# Tuning a nanobody against Aspergillus eIF4E

The nanobody covered a patch of the Aspergillus translation initiation factor eIF4E where strands rich in arginine and lysine meet a loop bearing a phenylalanine and an asparagine. All structures and binding outcomes here came from predictions of the interface, not from measurements.

Target sequence: MSVPKLHVNDQSPIRDDNSPTQKATESPSSSTRKSLHQNILGKLRPLPLQYHWTVWYDKHSESTEYDNRLYVLHEDVADIATFYRVYNNYPWDKIRLRDSVHIFRKGVRPVWEDPENLKGGCWKFRVPKNKAQEFFHEIAILCMANEFQAALEKEHDHVLGVSTSVRFNSHMISVWNKMGANERSIKILERTIIDRLSPELRPTSSGSNSYFYKRHDENDGYQEAVAASVSH

Starting nanobody: QVQLQESGGGLVQAGGSLRLSCAASGTTISKNEAGWYRQAPGKEREFVATISPEGTTNYADSVKGRFTISRDNAKNTVYLQMNSLKPEDTAVYYCAVDDLYNGEKIYWGQGTQVTVSS

Modelled complex:
Amino acid sequence: MSVPKLHVNDQSPIRDDNSPTQKATESPSSSTRKSLHQNILGKLRPLPLQYHWTVWYDKHSESTEYDNRLYVLHEDVADIATFYRVYNNYPWDKIRLRDSVHIFRKGVRPVWEDPENLKGGCWKFRVPKNKAQEFFHEIAILCMANEFQAALEKEHDHVLGVSTSVRFNSHMISVWNKMGANERSIKILERTIIDRLSPELRPTSSGSNSYFYKRHDENDGYQEAVAASVSH
Amino acid sequence: QVQLQESGGGLVQAGGSLRLSCAASGTTISKNEAGWYRQAPGKEREFVATISPEGTTNYADSVKGRFTISRDNAKNTVYLQMNSLKPEDTAVYYCAVDDLYNGEKIYWGQGTQVTVSS
């Protein structure tokens, strides 16, 4: 089962002019989130990002341990132009069932057993497929613009990355923080995510399954993953 | 501990109908996303139908109007009513449950063969 390829990691040639393009696929953010994202993008364009980020593809493996699960889609995202070259050229609709894409701090692997993740957790959002791409786009921008990190400063917590994972009728979109036992930090992060999302993307209060927090150590397989990483 | 037990497959002539059932234990059908996938020989497993916790259904274009997914929460069971069957519907049909909280795992049944003769 092949990994959907990113076609922008080389210097993609400029398109021939006058080719018909479907501009709606390029910029879901250009027409729908003008008040929040335009302010954030305006601040980001002239400056490098506060942190460097790596974009990963995480291939779901049912214990076929011989294959590497993680593939780097782009090693170093350090400014908004580079992010949009990746974002606009990745076939998000081709991510396979159970596979994930992660945007993580450079130097931190998007796995529970990474030293930065050992005591961490995620806010996890079940997002309908027709809203998932827009939701992940806003979450990614907020993350890279340091909006989540700034909110957690007094708690000394860190947002290490964000993920989108494909499920049956939804995506599971996750925001990873370092301190999974810090209740104040977790609550501040929740409020920040909800308040900064565009109103049409905010979870409704219906159903206990729209979003929840889960520590990494609450997942099946956590102890095995950590044990395997220590043994070598 | 999650077990999905499928039944209702078999041989049927084109134009006929079958009803597949999937009884679940160790997970609650009504609280999770559930669905049916199928795999024909030499092809990848493909989406057929899903039902969300809210009851929203989705279907592959190739089966819309012919197949209906439903569930019975009291029996913890998911159904696929397949009408107007065609030879290209021949495949092994798999029940699946996406238990979003318990380890982000999708649980699969062992599959039931559906064969549609022309």
């Amino acid at each position: 089962m092949s990994v959907p390829k990113l076609h922008v990691n080389d210097q993609s040639p400029i398109r021939d002019d006058n080719s018909p393009t479907q501009k709606a696929t390029e910029s879901p953010s250009s027409s729908t989130r003008k008040s929040l994202h335009q302010n954030i993008l305006g601040k980001l364009r002239p400056l490098p990002l506060q942190y460097h980020w790596t974009v990963w593809y995480d291939k779901h493996s049912e214990s076929t341990e011989y294959d590497n699960r993680l593939y780097v889609l782009h090693e170093d995202v350090a400014d908004i132009a580079t992010f949009y070259r990746v974002y606009n050229n990745y076939p998000w609709d081709k991510i396979r069932l159970r596979d994930s894409v992660h945007i993580f701090r450079k130097g931190v692997r998007p796995v529970w057993e990474d030293p930065e993740n050992l005591k961490g957790g995620c806010w996890k959002f079940r997002v309908p497929k027709n809203k998932a791409q827009e939701f992940f786009h806003e979450i990614a921008i907020l993350c890279m613009a340091n909006e989540f990190q700034a909110a957690l400063e007094k708690e000394h917590d860190h947002v290490l990355g964000v993920s989108t994972s494909v499920r049956f009728n939804s995506h599971m979109i996750s925001v990873w923080n370092k301190m999974g036992a810090n209740e104040r930090s977790i609550k501040i992060l929740e409020r920040t995510i909800i308040d900064r999302l565009s109103p049409e993307l905010r979870p409704t209060s219906s159903g206990s399954n729209s979003y929840f927090y889960k520590r990494h150590d609450e997942n099946d397989g956590y102890q095995e993953a950590v044990a395997a990483s220590v043994s070598h | 501990q999650v077990q999905l037990q499928e039944s209702g497959g078999g041989l049927v002539q084109a134009g006929g109908s079958l009803r597949l059932s999937c009884a679940a234990s160790g997970t609650t059908i009504s609280k999770n996303e559930a669905g049916w996938y199928r795999q024909a020989p030499g092809k990848e497993r493909e989406f057929v139908a899903t039902i969300s916790p809210e009851g929203t259904t989705n279907y592959a274009d190739s089966v819309k109007g012919r197949f209906t997914i439903s569930r019975d929460n009291a029996k913890n069971t998911v159904y696929l009513q397949m009408n107007s069957l065609k030879p290209e519907d021949t495949a092994v049909y798999y029940c699946a449950v996406d238990d979003l909280y318990n380890g982000e795992k999708i649980y699969w049944g062992q599959g039931t063969q559906v064969t549609v003769s022309s």

Numbering is sequential along each chain and follows no antibody scheme.

## I51→H/P53→Y/L100→I/Y101→E

In the starting binder, I51 and P53 only grazed the target. L100 lay against target R126, R167 and M172, and Y101 against target F212. This mutant ranked lower. Y53 gained packing, but I100 lost target R167 and E101 lost target F212, which may have outweighed that gain.

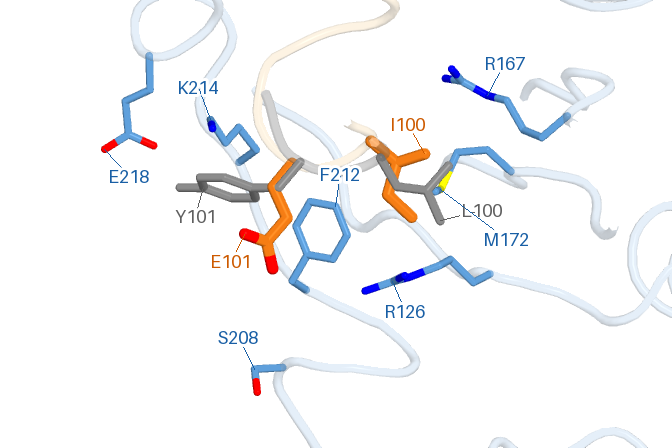
L100→I/Y101→E near target R126, M172 and F212, with old side chains gray, new ones orange and target residues blue. These views use one predicted model apiece and draw its polar contacts as dashes; only those that persist from model to model count as bonds in the text.

## N58→D

Binder N58, in CDR2, hydrogen-bonded to target N169. With aspartate the modelled interaction got stronger, making this the best design so far. D58 hardly reached that asparagine, so its contacts don't explain the gain, though negative charge may suit this basic surface.

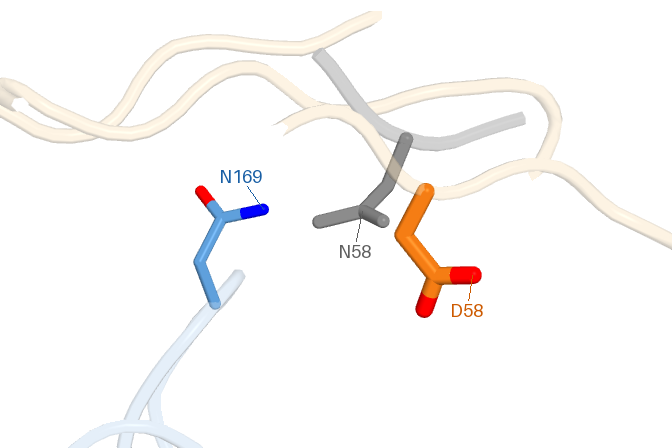
N58→D beside target N169.

## T50→A/L100→Y/E104→D

Binder T50 contacted target F168 and N169, L100 target R126 and M172, and E104 target R98 and W112. The replacements were predicted to be tolerated, with no clear benefit, and were not kept. Y100 reached target F212 and D104 formed salt bridges with target R98 and R167, but contacts lost elsewhere may have offset these.

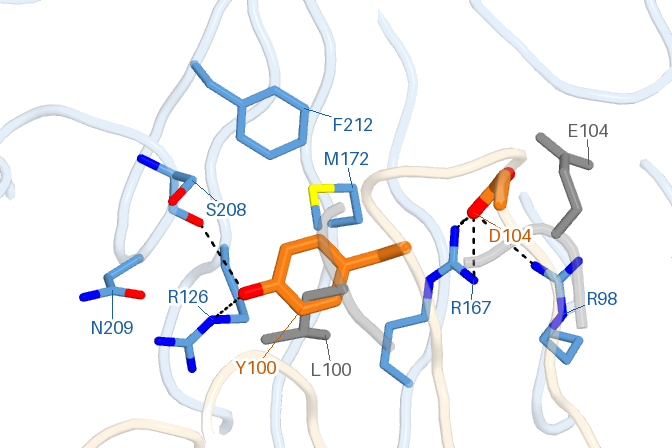
L100→Y/E104→D among target R98, R126, R167 and F212.

## T50→K/S52→T/L100→N/K105→E

Binder T50 and S52 sat against target N169, L100 met target R126 and M172, and K105 brushed target R98. The mutant came out far behind in the prediction. No reliable binding geometry emerged, so contacts offer no explanation. Lysine crowding the target loop is one possibility.

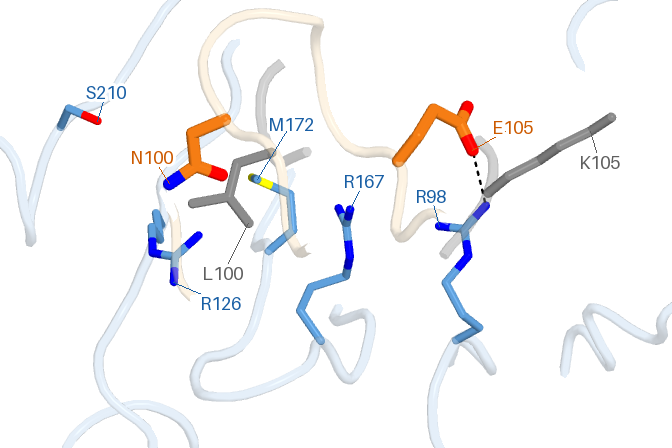
L100→N/K105→E with target R98, R126 and M172.

## A96→V/D98→N/I106→W

All three original CDR3 residues touched target F168, and D98 also paired with target R167. The modelled interaction got much weaker. N98 lost the salt bridge, while W106 added a contact with that arginine. The missing charge or the bulky tryptophan could have been responsible.

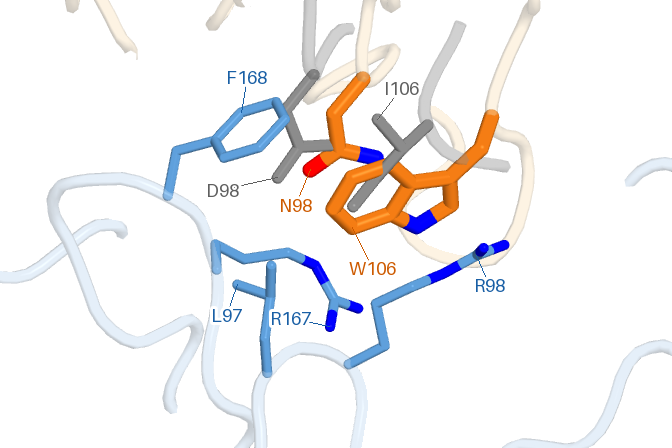
I106→W/D98→N against target L97, R98, R167 and F168.

## P53→S/L100→R/K105→D

Binder P53 and L100 both rested on target R126, while K105 skimmed target R98. This set was predicted to be damaging. S53 made no lasting contact, and R100 placed a positive charge beside target R126 while losing target M172, suggesting repulsion and poorer packing.

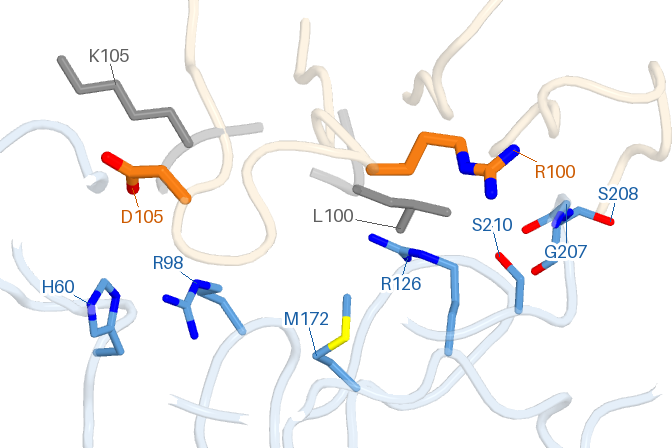
L100→R/K105→D near target H60, R98, R126 and M172.

## E104→D

Binder E104 hydrogen-bonded through its backbone to target R98 and leaned on target W112. Shortening it left the ranking about level, so N58→D alone remained the best design so far. D104 traded those contacts for salt bridges with target K124 and R167, apparently an even exchange.

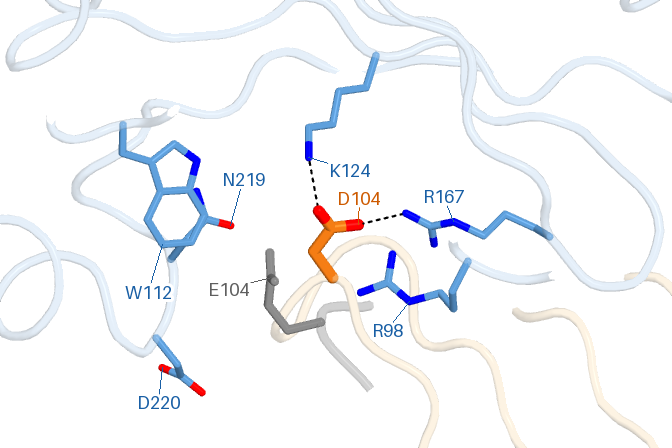
E104→D among target R98, W112, K124 and R167.

## T50→D/E54→Q/V97→I/N102→Q

Binder T50 touched target F168 and N169, and E54 paired with target R126. V97 and N102 made only marginal contact. The mutant ranked far lower. D50 lost the target phenylalanine and Q54 lost the salt bridge, either of which could have hurt.

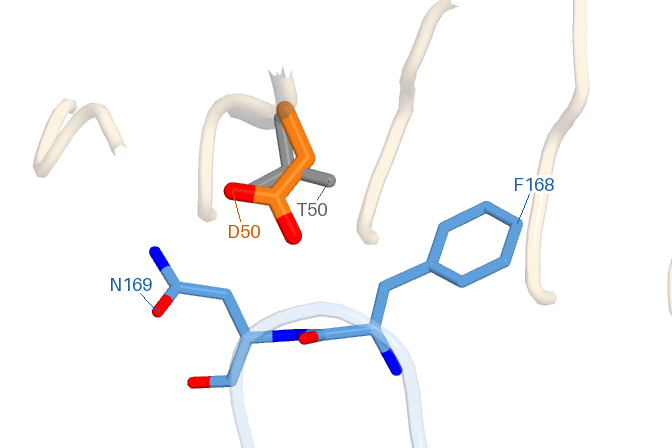
T50→D beside target F168 and N169.

## D99→E/L100→Y/G103→S/E104→D

In CDR3, D99 grazed target R167, L100 met target R126 and M172, and the G103 and E104 backbones bonded to target R98. This mutant came out ahead in the prediction, and all four replacements were carried forward.

Y100 added target F212 and N209, while D104 formed salt bridges with target R98, K124 and R167. That pair had brought no gain alongside T50→A, so E99 and S103, despite little direct contact, may have helped position the loop.

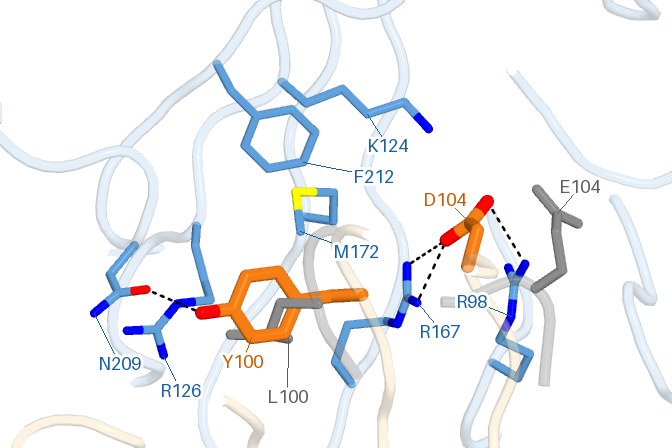
L100→Y/E104→D with target R98, K124, R167, N209 and F212.

## T57→H/Y100→T/K105→Y

Binder Y100 spanned target R126, M172 and F212, whereas T57 and K105 had little or no contact. The combination was predicted to be severely damaging. T100 no longer reached target F212, and binder E54 lost its salt bridge. H57 and Y105 added almost no contact, so losing the ring at position 100 was a plausible cause.

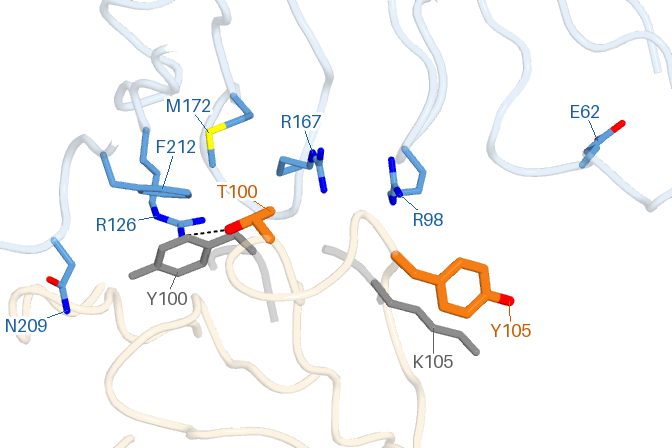
Y100→T/K105→Y near target R98, R126, M172 and F212.

## K31→I/T50→A/A96→V

Binder K31 had no stable contact by now, while T50 and A96 both touched target F168. The modelled interaction got stronger, giving a new best design so far. I31 stayed off the target, and A50 gave up a hydrogen bond to target N169. Both A50 and V96 still met target F168, now joined by binder F47. A snugger nonpolar pocket seems likely, though no replacement was tested alone.

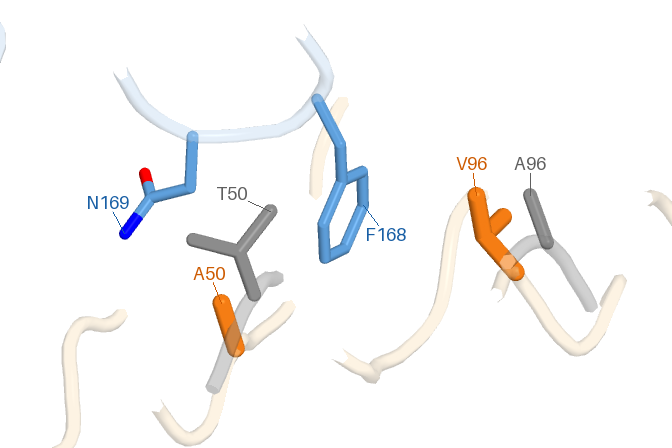
T50→A/A96→V around target F168 and N169.

## E33→H/G35→F/D104→Q/K105→E

Binder E33 paired with target R126, and D104 with target R98 and R167. G35 lightly touched target F168, as K105 did target R167. The mutant fell far behind in the prediction, with no dependable pose to inspect. Removing two paired acids, or crowding the pocket with F35, might account for that.

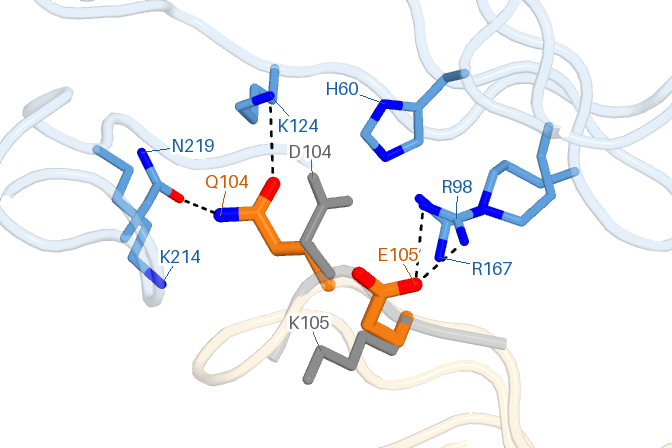
D104→Q/K105→E with target R98, K124 and R167.

## E33→P/Y101→F/D104→E

Binder E33 engaged target R126, F168 and N169, Y101 met target F212 and K214, and D104 bridged target R98 and R167. This mutant ranked lower. P33 kept only glancing contacts, F101 lost the backbone bond to target K214, and E104 moved its salt bridges to target K124 and K214. Losing the E33 network probably contributed.

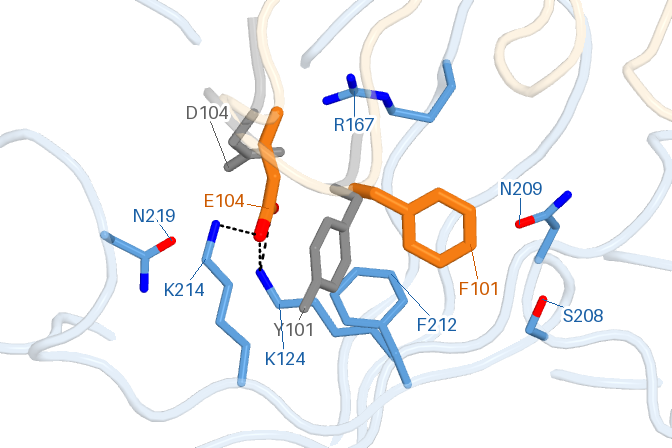
D104→E/Y101→F near target K124, R167, F212 and K214.

## V96→A/Y100→L/D104→E

These reversions affected V96 on target F168, Y100 on target R126, M172 and F212, and D104 on target R98 and R167. The modelled interaction became far weaker. L100 retained only target R126, E104 again turned to the target lysines, and binder E33 and F47 stopped packing against target F168. Since the two acids at position 104 had earlier ranked alike, lost packing seems the likelier cause.

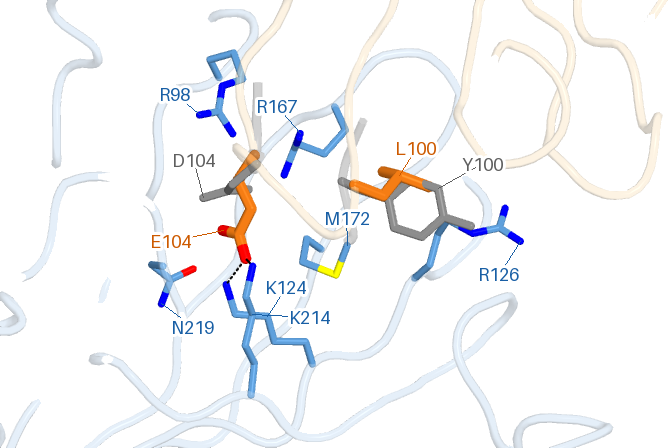
D104→E/Y100→L among target R98, K124, R126, M172 and K214.

## The final design and what the target favors

The overall best carried K31→I/T50→A/N58→D/A96→V/D99→E/L100→Y/G103→S/E104→D. It ranked far higher than the start, with a confidently predicted interface.

Final nanobody: QVQLQESGGGLVQAGGSLRLSCAASGTTISINEAGWYRQAPGKEREFVAAISPEGTTDYADSVKGRFTISRDNAKNTVYLQMNSLKPEDTAVYYCVVDEYYNSDKIYWGQGTQVTVSS

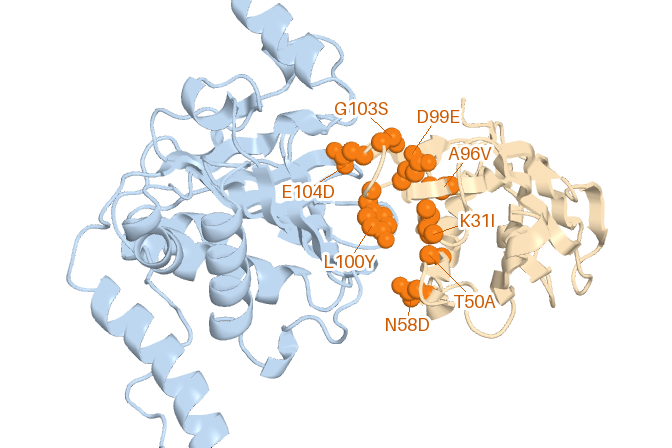
The final complex, with the target pale blue, the binder pale orange and side chains that differ from the start as orange spheres.

The predictions favor a nonpolar pocket around target F168, built from binder Y37, F47 and the compact A50 and V96, with I106 and W108 covering target L97. They also favor tyrosines at binder positions 100 and 101, spread over target M172 and F212.

Around that packing they favor acids: binder E33 and E54 facing target R126, D58 near target K129, D98 at target R167, and D104 between target R98 and R167. Only N58→D showed a predicted gain by itself, so the other preferences are inferences from grouped replacements.

On that evidence, the predictions favor keeping those acids and avoiding a charge at binder position 50, a small polar or positive residue at 100, and possibly extra bulk at 35 or 106.